User: Which surface does this minibinder cover on its target, a DUF951 domain-containing protein from Aureimonas?

Target sequence: MPRRDNIGLTLKQTHDLGMLIRVRCNMCRRTRHYHSADMLMLLGNIEVDSMMGRLKCEGCGLKDATEVYAVDPPASERQSIRVRTLTAIKIIRRPVWRED

Starting binder: MRSASRKLPAVEYEIEFELKEEAGGDTRYDTITVTFIVDAETGEVISFEVDMGGDLSASEGANPENFIRIARAELEEALEA

Folding the sequences together gives this model.
């Protein structure tokens, strides 16, 4: 049987495979989807599994209820998925003073 | 041997990554905000924070050097404009 091996997939690999990054809080049942290319830009070429447990859900305040994984949904499902898409990067810089 | 104590200048960078969500005819906007403070003399990162937007916040493990690289590249392009 053909099987998908998602162990050790990097954000670059998920982008090359056309996959989305799904973040789900199991306690709050909130789910977000991101483009792999956007996450690659934000986080660099890290393993998707390395994100698990490092994102905090602001609804429940728990890190251990958050799952991160790559998904490749069928086209019919993709039409209903709300993907968070990076559209702009703005940089603001301010001088600040600090004591020596 | 006396020296006057002064606040040393630092620079706060705030990078706003604007995000859009679309489903059907509904569009929502959100922001991932990265804030870091750099010592103006040494270029070293003094502090680093990430807000992943509305319902998620990033914790340890985000790589600040990737965001610093993005900030510097955007600033270089803006200064040459």
């Amino acid at each position: 049987m053909p099987r998908r091996d998602n162990i050790g997939l990097t954000l670059k690999q998920t982008h090359d495979l056309g996959m989305l990054i799904r973040v789900r809080c199991n306690m709050c049942r909130r789910t977000r989807h991101y483009h792999s290319a956007d996450m690659l830009m934000l986080l660099g070429n890290i393993e998707v599994d390395s994100m698990m447990g490092r994102l905090k859900c602001e609804g429940c305040g728990l890190k251990d209820a958050t799952e991160v994984y790559a998904v490749d949904p069928p086209a019919s499902e993709r039409q209903s998925i709300r993907v968070r898409t990076l559209t702009a990067i703005k940089i603001i810089r301010r001088p600040v003073w600090r004591e020596d | 041997m006396r020296s006057a104590s002064r606040k040393l200048p630092a620079v706060e960078y705030e990078i706003e990554f604007e995000l859009k969500e679309e489903a059907g005819g509904d569009t929502r906007y959100d922001t991932i905000t990265v804030t870091f403070i750099v010592d103006a003399e040494t270029g070293e990162v003094i502090s680093f924070e990430v807000d992943m937007g509305g319902d998620l916040s990033a914790s340890e493990g985000a790589n600040p050097e990737n965001f610093i690289r993005i900030a510097r590249a955007e600033l270089e392009e803006a200064l040459e404009a």

Reply: It lies along the target's long C-terminal strand, reaching the helix bearing L42 and the strands around R32 and E58. All structures and binding outcomes here are computed, not measured. Each candidate is compared with the parent sequence, the best binder so far.

User: Predict the consequence of E to S at position 12.

Reply: Probably weaker engagement. E12, in the binder's first strand, pairs backbones with target R94, forms a salt bridge to it and touches V96. Serine lacks that charge and reach, which may explain why no reliable pose emerges.

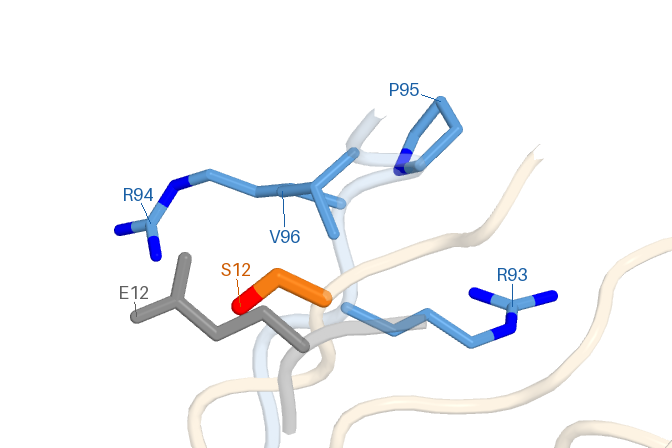
E to S at position 12, overlaid on the parent's pose near target R94 and V96, with the old side chain gray, the new orange and target residues blue. These views use one predicted model apiece and draw its polar contacts as dashes; a bond that most other predictions lack is treated as absent in the text.

User: Is the candidate with E to Q at position 14 and K to L at position 20 a poorer binder?

Reply: Yes, it is predicted to be poorer. In the parent's first strand, E14 forms a salt bridge with target R94, and K20 rests against target T87. Both charges disappear, but the pose is too uncertain to show which change matters.

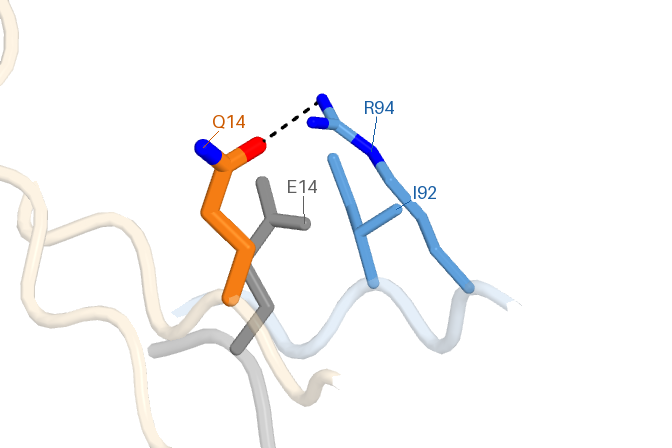
E to Q at position 14, with target I92 and R94.

User: What would you expect from E to I at position 14, E to D at position 21 and E to T at position 22?

Reply: Expect weaker binding, with no dependable pose. Isoleucine cannot keep the bridge to target R94, and aspartate shortens a side chain that pairs with target R32. Binder E22 only grazes the target. The effects cannot be separated.

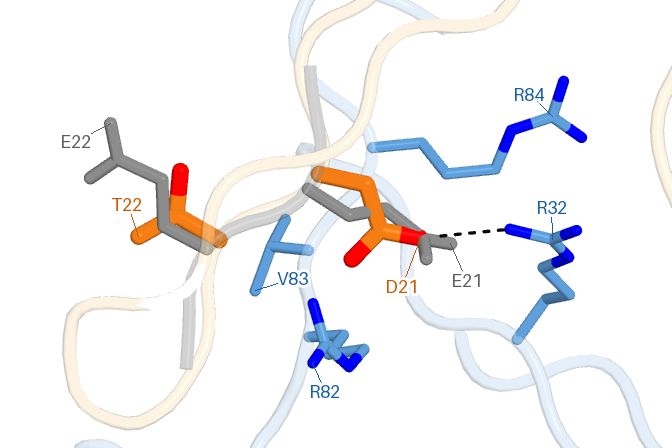
E to D at position 21 and E to T at position 22, near target R32, R82 and R84.

User: With V to P at position 11, does the binder hold on differently?

Reply: Yes, its predicted hold weakens, and its placement becomes uncertain. Binder V11 leans on target R93, between residues that pair with the target's backbone. Proline may distort this stretch of strand.

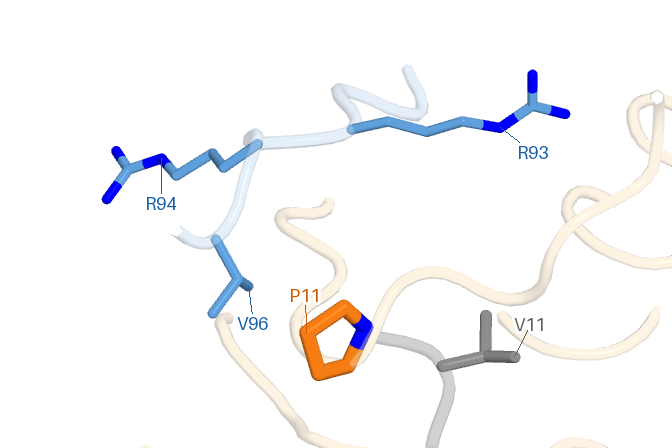
V to P at position 11, beside target R93, R94 and V96.

User: Stronger or weaker for A to D at position 23?

Reply: Neither; the prediction is about equal. At the end of the binder's first strand, aspartate keeps alanine's contact with target R82 and adds a salt bridge, perhaps too exposed to help. The starting binder remains the parent sequence.

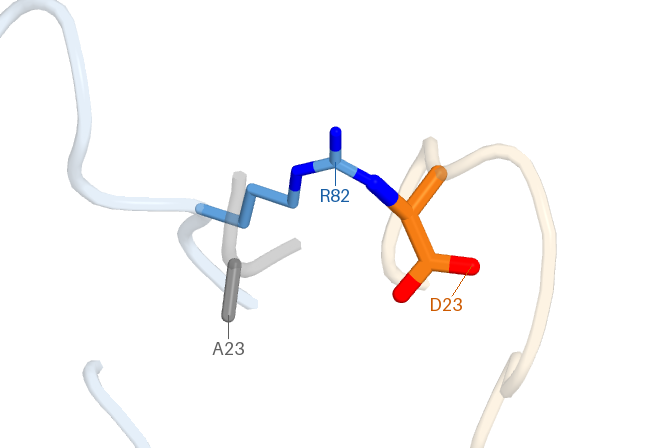
A to D at position 23 beside target R82, with the old binder overlaid on the new pose.

User: Predict the consequence of L to F at position 56 with S to D at position 57.

Reply: Probably much stronger engagement. In the binder's fourth strand, L56 touches target V23, whereas phenylalanine also reaches R30, C57 and T66. Binder D57 keeps the backbone bond to target K56 and rests against it, though near the like-charged E58. Fuller packing by the ring is a plausible cause, but neither change is tested alone. Both enter the parent sequence.

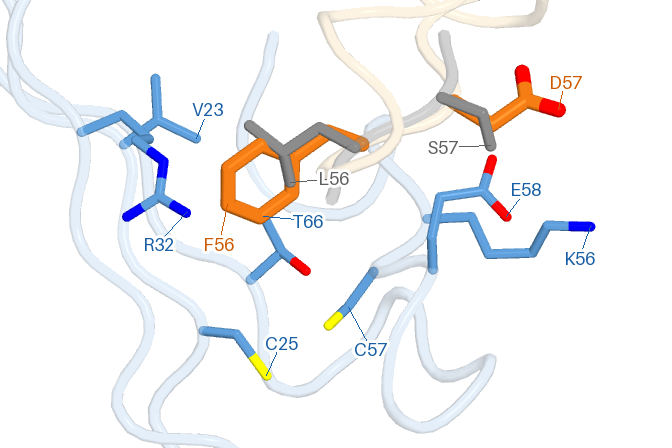
L to F at position 56 and S to D at position 57, among target V23, K56, C57, E58 and T66.

User: Is the candidate with E to D at position 12, D to Q at position 55 and F to Y at position 56 a poorer binder?

Reply: Yes, far poorer in the prediction, with no trustworthy pose. The changes shorten the acid facing target R94, neutralize the one bridging target R30, R32 and R84, and add a hydroxyl to a packed ring. Any could contribute.

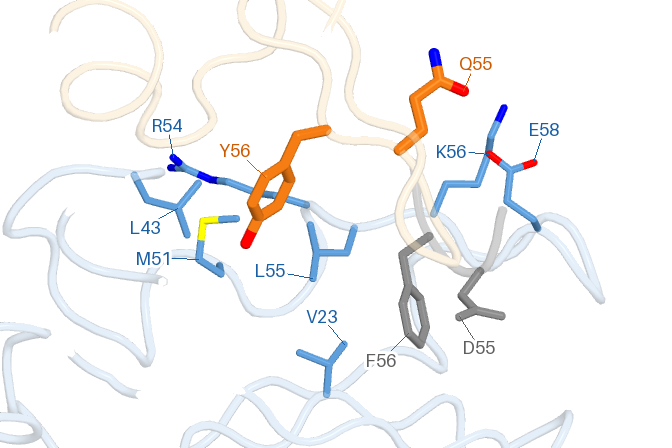
D to Q at position 55 and F to Y at position 56, overlaid on the parent's pose near target V23, K56 and E58.

User: What would you expect from K to R at position 7, G to V at position 61 and L to D at position 75?

Reply: Expect stronger binding. Where the loop glycine barely reaches the target, valine nestles against target L43, M51, R54 and L55. In the binder's helix, D75 turns a glancing contact with target R93 into a salt bridge. Binder R7 stays on target W97 but leaves E99. Nonpolar filling and charge pairing could both help, and all three changes carry forward.

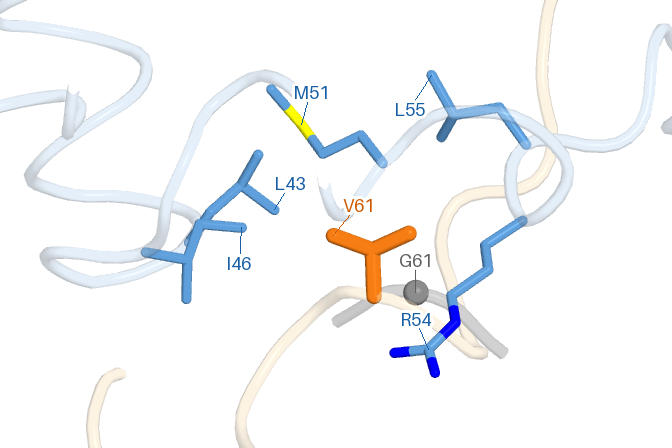
G to V at position 61, among target L43, M51, R54 and L55.

User: With L to M at position 19, does the binder hold on differently?

Reply: Not really; the predicted hold is similar. Either side chain in this first-strand position lies against target Y34, R84, T85 and L86, suggesting that both greasy shapes fit. Leucine stays.

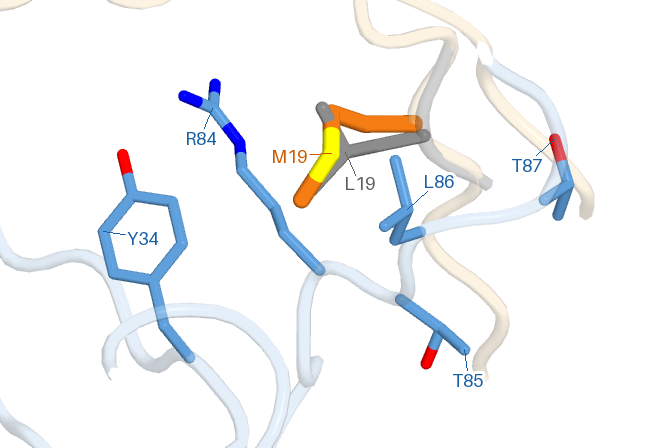
L to M at position 19, beside target Y34 and R84 to T87.

User: Stronger or weaker for E to P at position 18?

Reply: Neither; about equal as modelled. Proline has no amide hydrogen, and the backbone bond to target A88 goes, but bonding to T87 and packing on A88 persist. That apparently suffices at this point in the strand. The parent keeps glutamate.

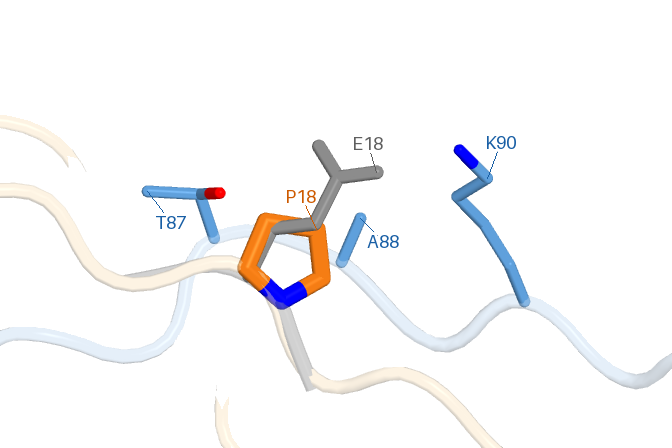
E to P at position 18, with target T87, A88 and K90.

User: Predict the consequence of P to A at position 9.

Reply: Probably stronger engagement. Proline rests on target W97, whereas alanine bonds to the backbone of V96 and touches R98. Binder R7 also takes over from L8 in pairing with target R98. Restoring an amide hydrogen likely lets the first strand pair better. A9 joins the parent sequence.

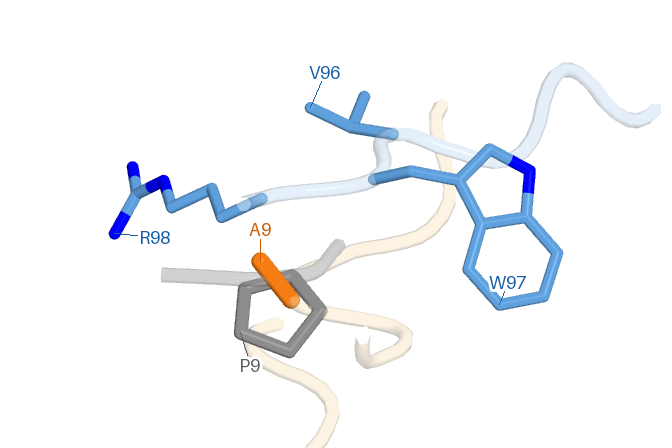
P to A at position 9, alongside target V96, W97 and R98.

User: Is the candidate with S to P at position 3 and E to R at position 14 a poorer binder?

Reply: No, it is predicted to be equivalent, and the parent stands. Binder position 3, in a loop, has no lasting target contact either way. R14 loses the bridge to target R94 but keeps backbone pairing and packing with I92, so that bridge seems dispensable here.

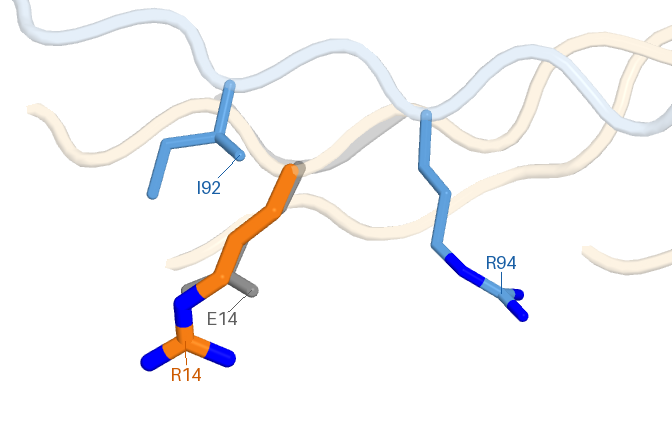
E to R at position 14, with target I92 and R94.

User: What would you expect from E to R at position 44?

Reply: Expect roughly unchanged binding. Neither residue in this binder loop makes steady contact with the target, presumably why reversing the charge matters little. E44 stays.

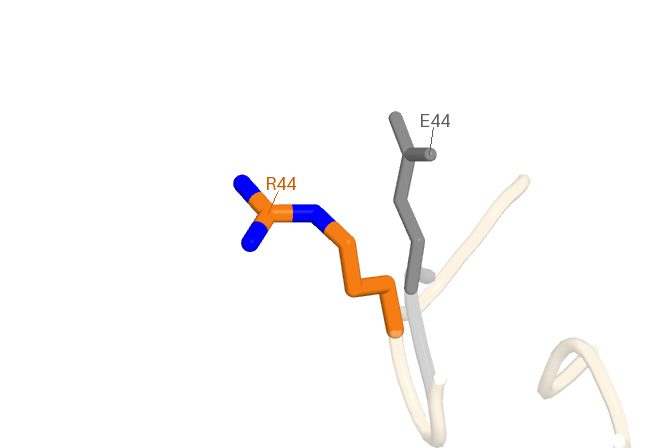
E to R at position 44, with no target residue near enough to draw.

User: With D to P at position 55, does the binder hold on differently?

Reply: Yes, its predicted hold is much weaker. Proline retains the backbone bond to target E58 and contact with R30, but loses the salt bridges to R30, R32 and R84. This arginine cluster probably needs an acidic partner, although proline may also strain the binder's strand.

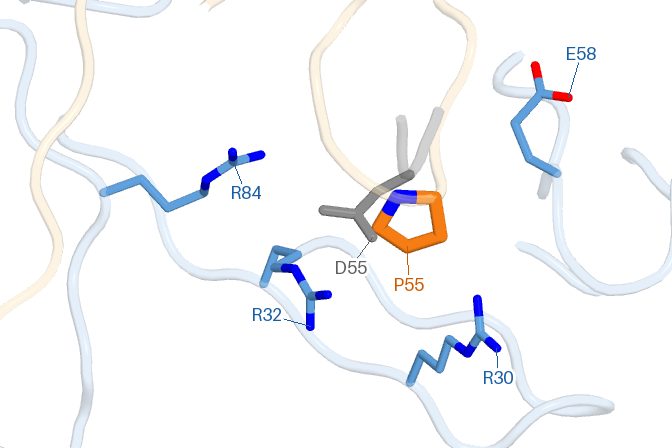
D to P at position 55, among target R30, R32, E58 and R84.

User: Stronger or weaker for E to Y at position 74?

Reply: Neither; about equal by prediction. This helix position keeps touching target I91 and trades a salt bridge with R93 for packing on I89, possibly an even exchange. Glutamate stays.

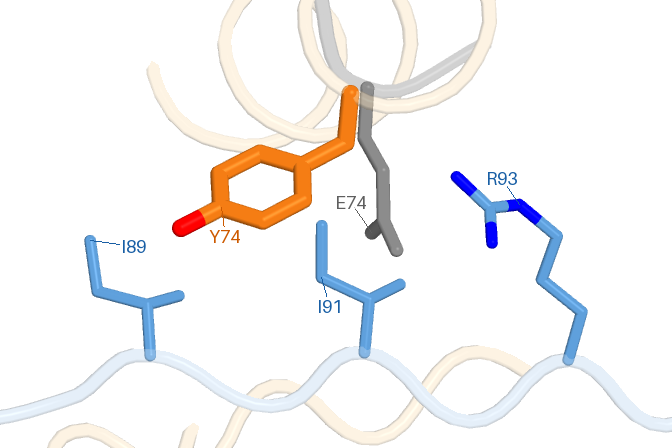
E to Y at position 74, near target I89, I91 and R93.

User: Predict the consequence of E to P at position 18, N to H at position 66 and F to Y at position 67.

Reply: Probably much weaker engagement, without a credible pose. In the parent's helix, N66 bonds to the backbone of target M41 and L42, and F67 presses on L42. P18 alone is tolerated in an earlier parent, so suspicion falls on the bulkier helix residues, without singling out either.

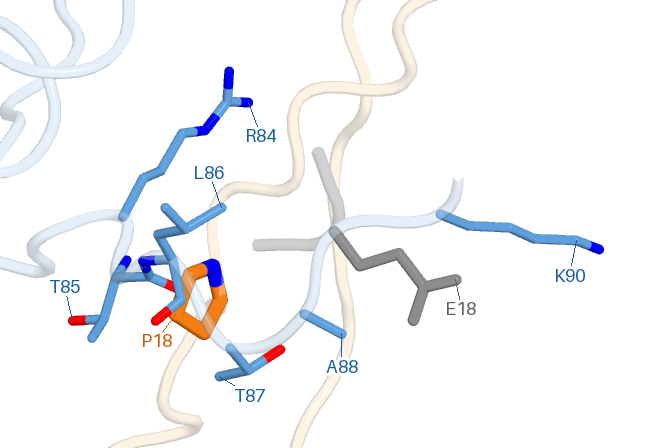
E to P at position 18, overlaid on the parent's pose near target T87, A88 and K90.

User: Is the candidate with A to F at position 62 and N to H at position 66 a poorer binder?

Reply: Yes, it is predicted to be poorer. The loop alanine only brushes target L43, while phenylalanine contacts L42 and L43. Binder H66 bonds to target M41 but no longer to L42. That lost bond may outweigh the new packing, or the ring may crowd the site.

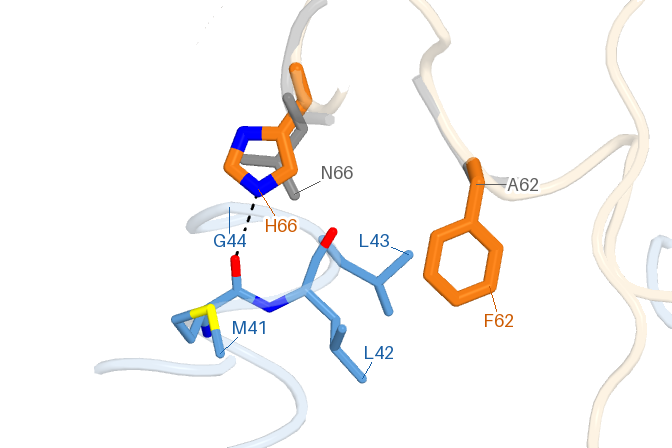
A to F at position 62 and N to H at position 66, beside target M41 to G44.

User: What would you expect from E to D at position 14 with M to Y at position 52?

Reply: Expect weaker binding. D14 keeps its backbone pairing but loses packing on target I92 and the bridge to R94. In the binder's third strand, Y52 gives up methionine's contact with target Y34. Since arginine is tolerated at 14, lost packing at either position seems likelier than the lost bridge.

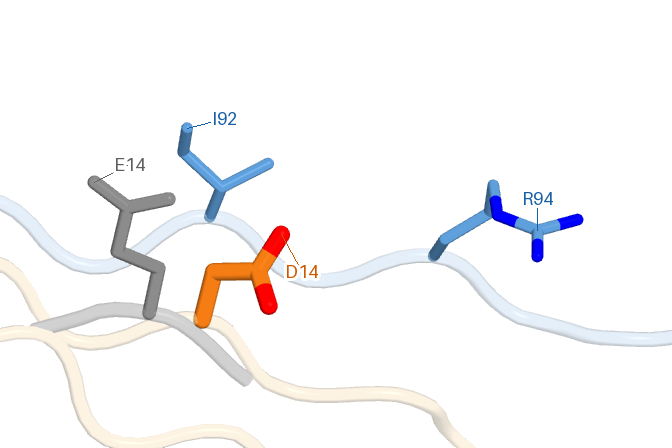
E to D at position 14, with target I92 and R94.

User: With E to K at position 18 and D to L at position 55, does the binder hold on differently?

Reply: Yes, it is predicted to hold less well. K18 preserves the contacts with target T87 and A88. L55 still touches target R30 and R32 but forms no salt bridges, making the missing acid the likelier cause.

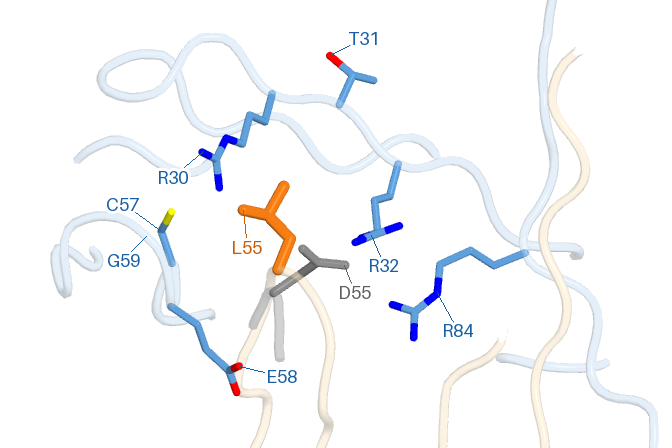
D to L at position 55, near target R30, R32, E58 and R84.

User: Which design is best overall, and what does this target want?

Reply: The best carries R7, A9, F56, D57, V61 and D75. It has a confidently modelled interface and is predicted to bind far better than the starting binder.

Final sequence: MRSASRRLAAVEYEIEFELKEEAGGDTRYDTITVTFIVDAETGEVISFEVDMGGDFDASEVANPENFIRIARAEDEEALEA

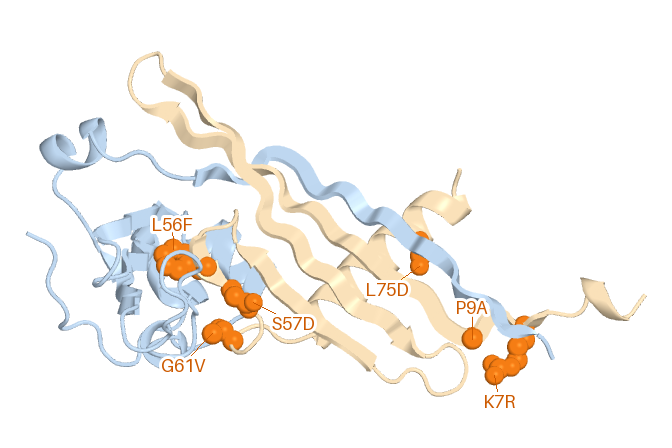
The final complex, with the target pale blue, the binder pale orange and changed side chains as orange spheres.

The predictions favor a binder strand paired along target T85 to R98, with alanine over proline at binder position 9 and glutamate over serine at 12. They favor aspartate at 55, facing target R30, R32 and R84. Nonpolar packing also seems to carry the interface: binder F56 against target V23 and T66, V61 against L43 and M51, and leucine or methionine at 19 against Y34 and L86. Binder D75 complements target R93, though its benefit, like those of F56 and V61, appears only in combination.

The predictions discourage proline at binder positions 9, 11 and 55, though it is tolerated at 18. With less certainty, they also argue against uncharged residues at 55, shortening the side chain at 14, and replacing binder M52, N66 or F67 with the bulkier residues tried.